# Antibody mutations at the interface with ribosomal protein uL24

The target was large ribosomal subunit protein uL24 from a Verrucomicrobiota bacterium.

Target sequence: MSKIKTHVKKGDQVQIIAGNHKGKSGLVLSVDAAKGKVVVEGGRPIKKAFKRTEKDPDGGIKTIDGPIHISNVKKLA

Starting Fv, with heavy chain (HC) and light chain (LC) each numbered sequentially: VH: QVQLKQSDAELVKPGASVKISCKASGYFDTVLSVHWVKQKPEQGLDWIGYIIPGTQDSKYNEKFKDKVTLTADKSSSTASMHLNSLTSEDSAVYFCKRRFALGWYWGQGTTLTVSS VL: DILMTQSHKFMSTSVGDRVSITCKASQDVGGGVAWYQQKPGRSPKVLIYSAFIRNTGVPDRFTGSGSGTDFTLTISNVQSEDLTDYFCQQIVSEDGTFGVGTKLELK

The two are predicted to dock like this:
């Protein structure tokens, strides 16, 4: 299956232009071209469970930035 | 609760190098950015750059890219800024600013004095 | 470079008032603006990011608004601890420029 061509890349500053998080701006942390998804720093908060490890003894449920569809962002300057 | 602790103030000679560190207490999210800012009294604030600890991806303000190197150590939850070839123009308070899941936080600042 | 202009270096107000601090970008920055509070001898504190989102722990009396080039930080029911310095920053370009600041003073 071909990867979706993207108008943004990791390191770009973007604004969310649709959905519940419209208007938020942030750094593109990752792009999943195969699924057409992007992670924006400070964009879509979600909860995710993490295992406790020696390096992260607190583990547990943390809030991270979740994926959003790439059509919902525009590149800034 | 997350707190950011920066290394102590430094008094150094011109031409030297210095490392300023920024350590998070508590969870250190390595996928989120750590930013650095320079503040001189009368001259305002300048953004220096960021690093993402997990990937070591970094971006620099062009005016600092030959002066500053940003590093991060995941095992100690510490981001560091290395300044080289110090001059009196580098004397300032340096801040780290970190993104966490629920917002942004500033460190307490590190005063750097470059004096002959 | 994107210039961030805070038109008033000083603004006078009274406790209990409503005050608005403005910041204008020299070109469209979308919503890529943050607002900071800084007390003398202290580090800055993040009030607002993405132009309108209150940082965790920031009281409801602080509100950010604007998009494009014109941005406003509004403080409702000013408290005595609010009488300090406020800076805007654009985070869109690689210059990451700040405004020169606005000092909020007691009338």
């Amino acid at each position: 299956m071909s990867k979706i061509k993207t108008h943004v890349k990791k390191g770009d500053q973007v604004q969310i232009i649709a959905g519940n998080h419209k208007g938020k701006s942030g750094l593109v942390l990752s792009v999943d071209a195969a699924k057409g998804k992007v992670v924006v720093e400070g964009g879509r908060p979600i909860k995710k469970a993490f295992k406790r490890t020696e390096k992260d003894p607190d583990g547990g449920i943390k809030t991270i930035d979740g994926p959003i569809h790439i059509s919902n962002v525009k590149k800034l300057a | 609760q997350v707190q950011l602790k920066q290394s102590d103030a430094e008094l150094v000679k011109p031409g030297a190098s210095v490392k300023i560190s920024c350590k998070a207490s508590g969870y250190f999210d390595t996928v989120l950015s750590v930013h650095w800012v320079k503040q001189k009294p009368e001259q305002g604030l300048d953004w220096i750059g960021y690093i993402i600890p997990g990937t070591q991806d970094s971006k620099y303000n062009e005016k600092f890219k030959d002066k500053v190197t940003l590093t991060a150590d995941k095992s100690s939850s510490t981001a560091s800024m290395h300044l080289n070839s110090l001059t009196s123009e580098d004397s300032a308070v340096y801040f780290c600013k970190r993104r966490f899941a629920l917002g942004w936080y500033w460190g307490q600042g590190t005063t750097l004095t470059v004096s002959s | 470079d994107i210039l961030m202009t805070q038109s008033h270096k000083f603004m006078s107000t009274s406790v209990g008032d409503r005050v608005s601090i403005t910041c204008k970008a020299s070109q469209d920055v979308g919503g890529g603006v943050a607002w900071y509070q800084q007390k003398p001898g202290r580090s800055p504190k993040v009030l607002i990011y993405s132009a309108f989102i209150r940082n965790t722990g920031v009281p409801d009396r602080f509100t950010g608004s604007g998009s494009g080039t014109d941005f406003t930080l509004t403080i409702s029911n000013v408290q005595s601890e609010d009488l300090t310095d406020y800076f805007c920053q654009q985070i869109v370009s690689e210059d990451g420029t700040f405004g020169v600041g606005t000092k909020l003073e007691l009338k």

All structures and binding outcomes described here were computed, and none was measured in an assay.

## HC Y50S

In the starting design, HC Y50 of CDR-H2 rested against L27 on a target strand. The serine variant was a much poorer predicted binder and could not be placed reliably on the target. Serine probably offered too little surface to cover the nonpolar leucine.

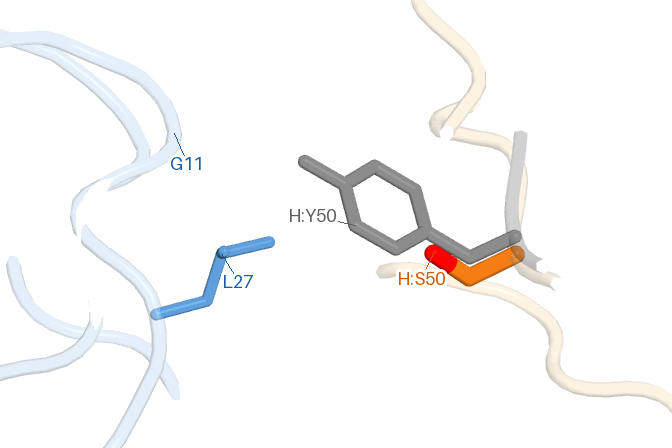
HC Y50S near target G11 and L27, with the old side chain in gray, the new one in orange and target residues in blue. Throughout, dashed lines are the polar contacts of just the one model drawn; the text goes by what most predictions agree on, which may be fewer bonds.

## LC G31L

LC G31, in CDR-L1, only grazed target Q15 and S25. Leucine here was predicted to impair binding severely, and the modelled arrangement became uncertain. The loop may have passed too close to the target to admit a side chain.

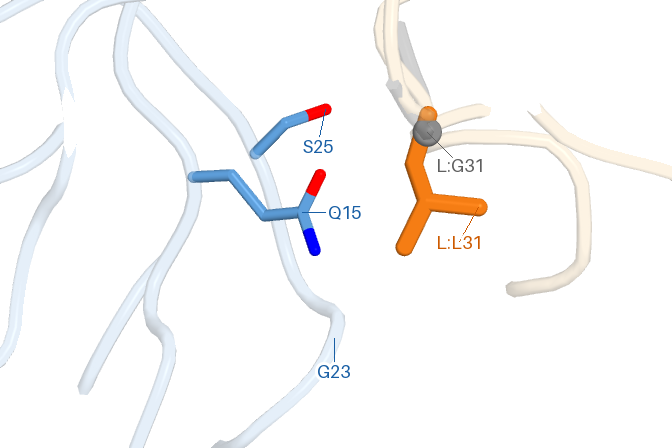
LC G31L with target Q15, G23 and S25.

## HC Y50I

This mutation replaced the tyrosine lying against target L27 with isoleucine. The variant was expected to be a weaker binder, though the drop was smaller than with serine. No dependable pose emerged. Together, the two mutations suggested that nonpolar bulk helped but could not substitute for the broad aromatic ring.

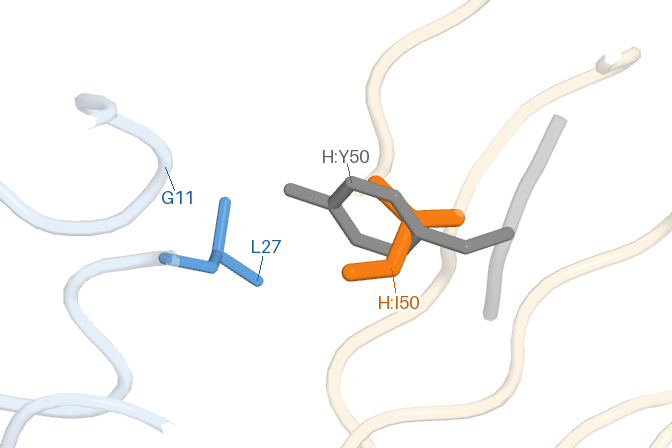
HC Y50I with target G11 and L27.

## HC I52M

HC I52 of CDR-H2 made glancing contact with target L27 and L29. Methionine was predicted to diminish binding. The longer side chain did settle against both leucines and target K10, while HC R99 reached target G42 and HC L102 reached target P45. However, HC L32 left target E41 and HC A101 left target T63. The contacts did not clearly explain why this exchange was unfavorable.

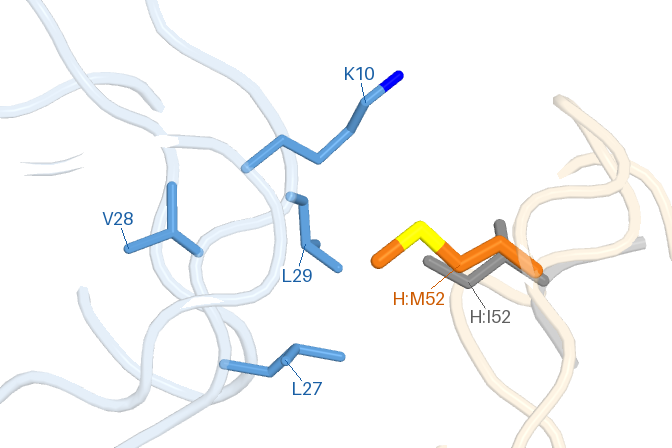
HC I52M with target K10, L27, V28 and L29.

## LC V92Y

LC V92, in CDR-L3, nestled against L76 and A77 at the target's C-terminal end. Tyrosine was predicted to be very harmful, and the complex had no well-defined geometry. The ring was probably too large for a space that suited valine.

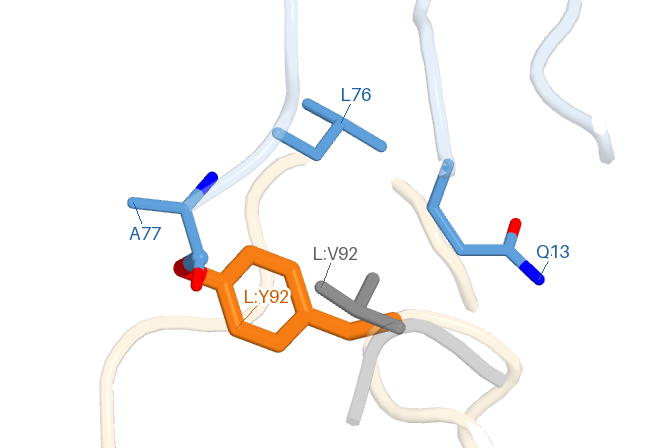
LC V92Y with target Q13, L76 and A77.

## LC G31D

Aspartate was next substituted for the glycine that skimmed target Q15 and S25. This variant was a far poorer predicted binder, with no trustworthy placement. Since both a nonpolar and a charged residue had fared badly, the position probably depended on glycine's small size or backbone freedom.

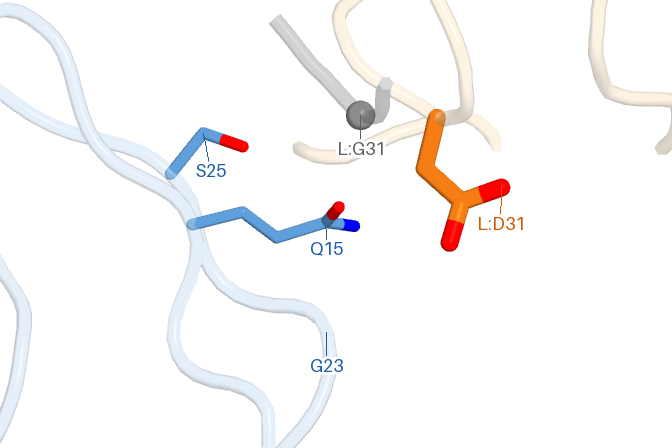
LC G31D laid onto the earlier design's pose, with target Q15, G23 and S25.

## LC V92L

Leucine kept the aliphatic character of the valine beside target L76 and A77 while adding a carbon. The variant was expected to be a much weaker binder, and its position on the target was unresolved. As with tyrosine, the likely problem was longer reach or the loss of valine's compact, β-branched shape.

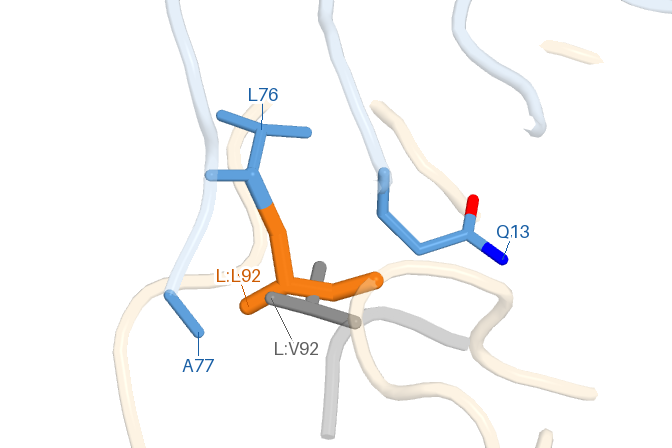
LC V92L with target Q13, L76 and A77.

## HC A101G

The methyl group of HC A101, in CDR-H3, touched target T63. Its removal was predicted to improve binding, and this variant replaced the starting design as the current lead.

The glycine made no lasting contact itself. Instead, HC L102 came to rest on target P45, HC R99 shifted from target E41 to G42, and LC G31 formed a backbone hydrogen bond with target Q15. A smaller, more flexible residue may have let CDR-H3 settle and the light chain draw closer.

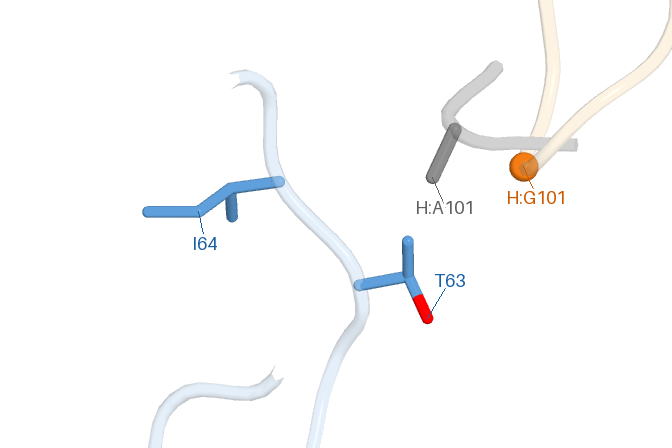
HC A101G with target T63 and I64.

## HC R99K

In the current lead, HC R99 of CDR-H3 lay against target G42. Lysine, despite its identical charge, was predicted to impair binding. It retained that contact and added a salt bridge to target D65, but the light chain lost hydrogen bonds from LC G31 to target Q15 and from LC S50 to target S25. LC I91 also parted from target Q13. Arginine may have supported an overall fit worth more than the new ion pair.

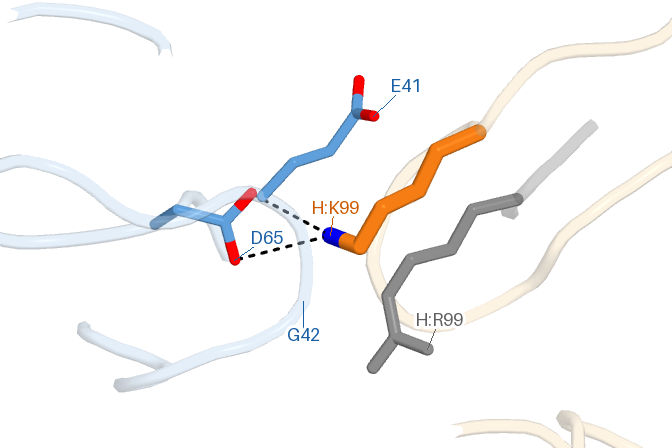
HC R99K with target E41, G42 and D65.

## HC F100L

HC F100, also in CDR-H3, had no persistent contact with the target. Leucine was predicted to be harmless but brought no gain, so the current lead was kept. The new side chain likewise stayed clear of the target, which probably explained the indifference.

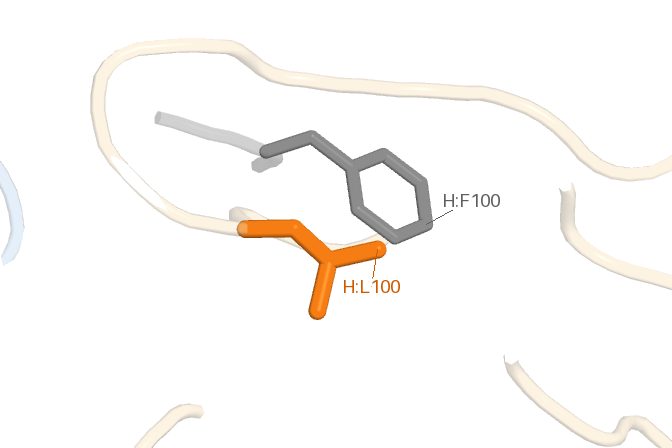
HC F100L, with no target residue close enough to be drawn.

## LC V92Y in the HC A101G background

The valine next to target L76 and A77 was again changed to tyrosine, this time in the current lead. The mutation was predicted to diminish binding sharply, and once more no reliable pose was found. The glycine in CDR-H3 had apparently made no extra room at this light-chain site.

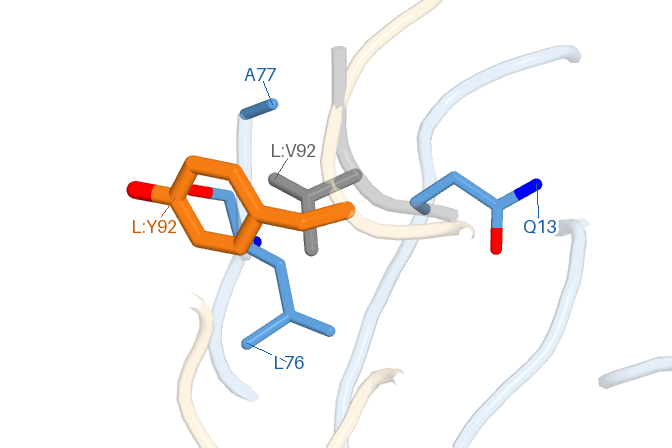
LC V92Y beside target Q13, L76 and A77.

## LC G96Y

LC G96, in CDR-L3, did not engage the target in any sustained way. With tyrosine there, the variant was a better predicted binder and became the current lead, carrying HC A101G + LC G96Y.

The tyrosine lay against Q13 on a target strand and hydrogen-bonded to it. A ring bearing a hydroxyl suits glutamine, which has both a short hydrocarbon stem and a polar tip. This pairing seemingly outweighed the loss of LC I91's contact with the same residue and of the hydrogen bond from HC K59 to the backbone of target G11.

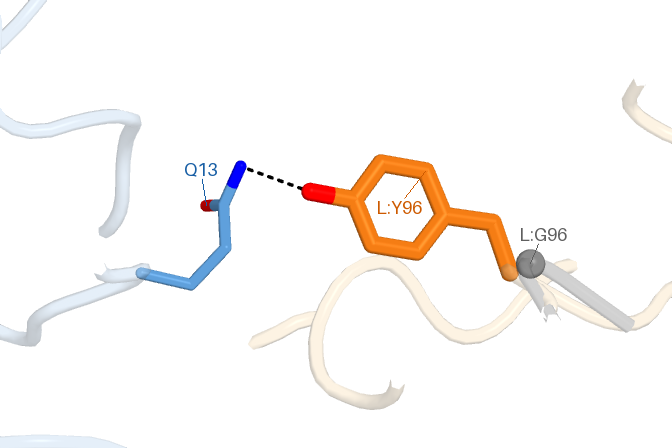
LC G96Y with target Q13.

## HC F100L in the HC A101G + LC G96Y background

HC F100 still lacked a stable partner on the target when leucine was tried again. Predicted binding was essentially unchanged, and the mutation was not carried forward. Leucine again found no partner, consistent with a position that mattered little to recognition.

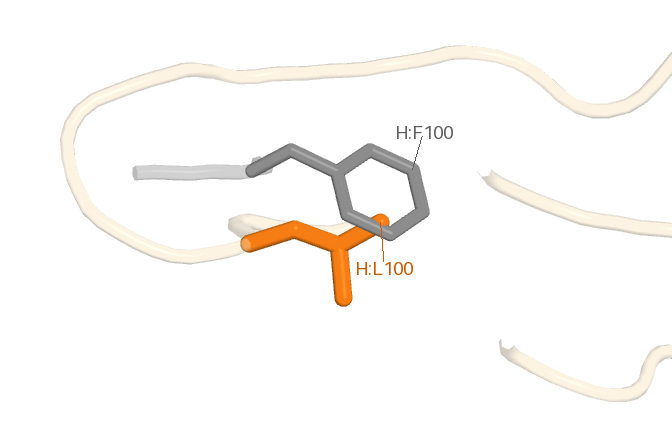
HC F100L, shown without target residues because none lies near enough.

## HC L32F

HC L32, in CDR-H1, leaned on target E41. Phenylalanine was predicted to boost binding and joined the two earlier mutations in the current lead.

The ring kept the E41 contact and extended to target L29, I64 and D65. Nearby, HC V31 met target I64, HC Y27 hydrogen-bonded to the backbone of target T63, and HC F28 made a backbone hydrogen bond with target K62. HC R99 gave up target G42. The larger ring probably filled a partly nonpolar space and seated CDR-H1 along the target strand containing K62 to D65.

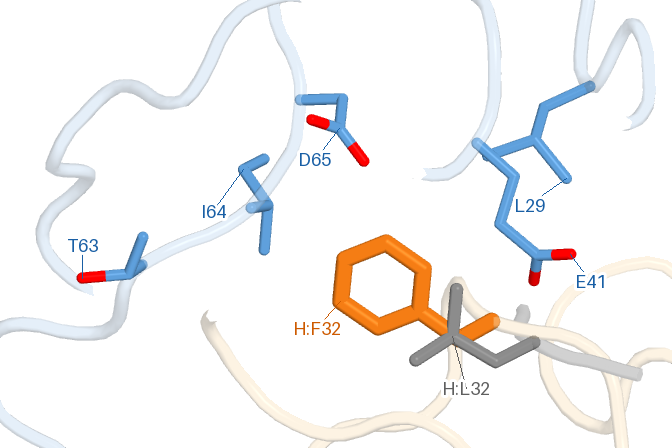
HC L32F with target L29, E41, T63, I64 and D65.

## HC R99A

HC R99 now rested against target E41. Shortening it to alanine was predicted to be harmful, and the current lead stood. Alanine still touched E41, but HC F32 no longer did. HC V31 moved from target I64 to L29, and HC F28 lost its backbone hydrogen bond to target K62. As with lysine, the losses appeared at other residues, suggesting that arginine helped hold the surrounding interface in place.

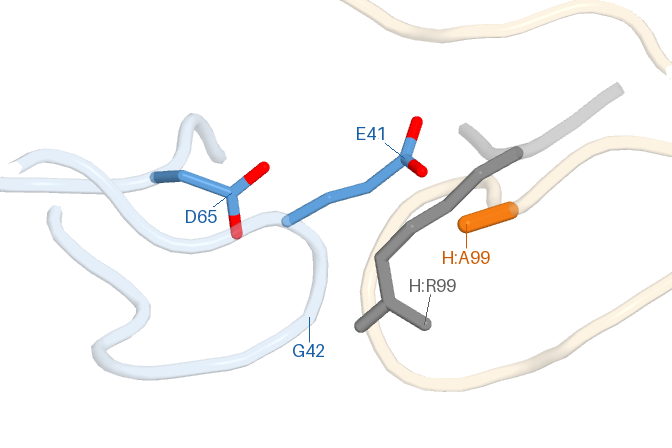
HC R99A with target E41, G42 and D65.

## The final design and what the target favors

The best design overall carried HC L32F + HC A101G + LC G96Y. It was a far better predicted binder than the starting Fv, and its interface was modelled with confidence.

Final sequence: VH: QVQLKQSDAELVKPGASVKISCKASGYFDTVFSVHWVKQKPEQGLDWIGYIIPGTQDSKYNEKFKDKVTLTADKSSSTASMHLNSLTSEDSAVYFCKRRFGLGWYWGQGTTLTVSS VL: DILMTQSHKFMSTSVGDRVSITCKASQDVGGGVAWYQQKPGRSPKVLIYSAFIRNTGVPDRFTGSGSGTDFTLTISNVQSEDLTDYFCQQIVSEDYTFGVGTKLELK

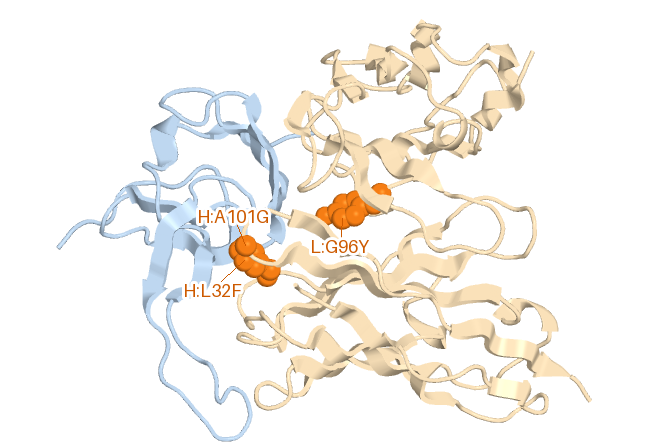
The final complex, with the target in pale blue, the binder in pale orange and side chains that differ from the start as orange spheres.

The predictions favored aromatic side chains at three sites: HC F32 across target L29, E41, I64 and D65, HC Y50 over target L27, and LC Y96 against target Q13, where it also supplied a hydrogen bond. Elsewhere they favored compact residues. LC G31 bonded through its backbone to target Q15 and S25, LC V92 fitted beside target L76 and A77, and HC G101 appeared to let HC L102 reach target P45. Arginine was preferred at HC 99 and isoleucine at HC 52, while HC 100 accepted phenylalanine or leucine.

Other modelled contacts were never tested by mutation. These included HC S33 and HC W104 with target E41, the salt bridge from HC D57 to target K10, HC Y27 and HC F28 along target K62 and T63, and CDR-L2 against target G23 to S25.

The predictions argued against enlarging LC G31 or LC V92, removing the ring of HC Y50, lengthening HC I52 to methionine, or replacing HC R99 with lysine or alanine. They favored a new local contact when the rest of the interface stayed largely intact or tightened around it.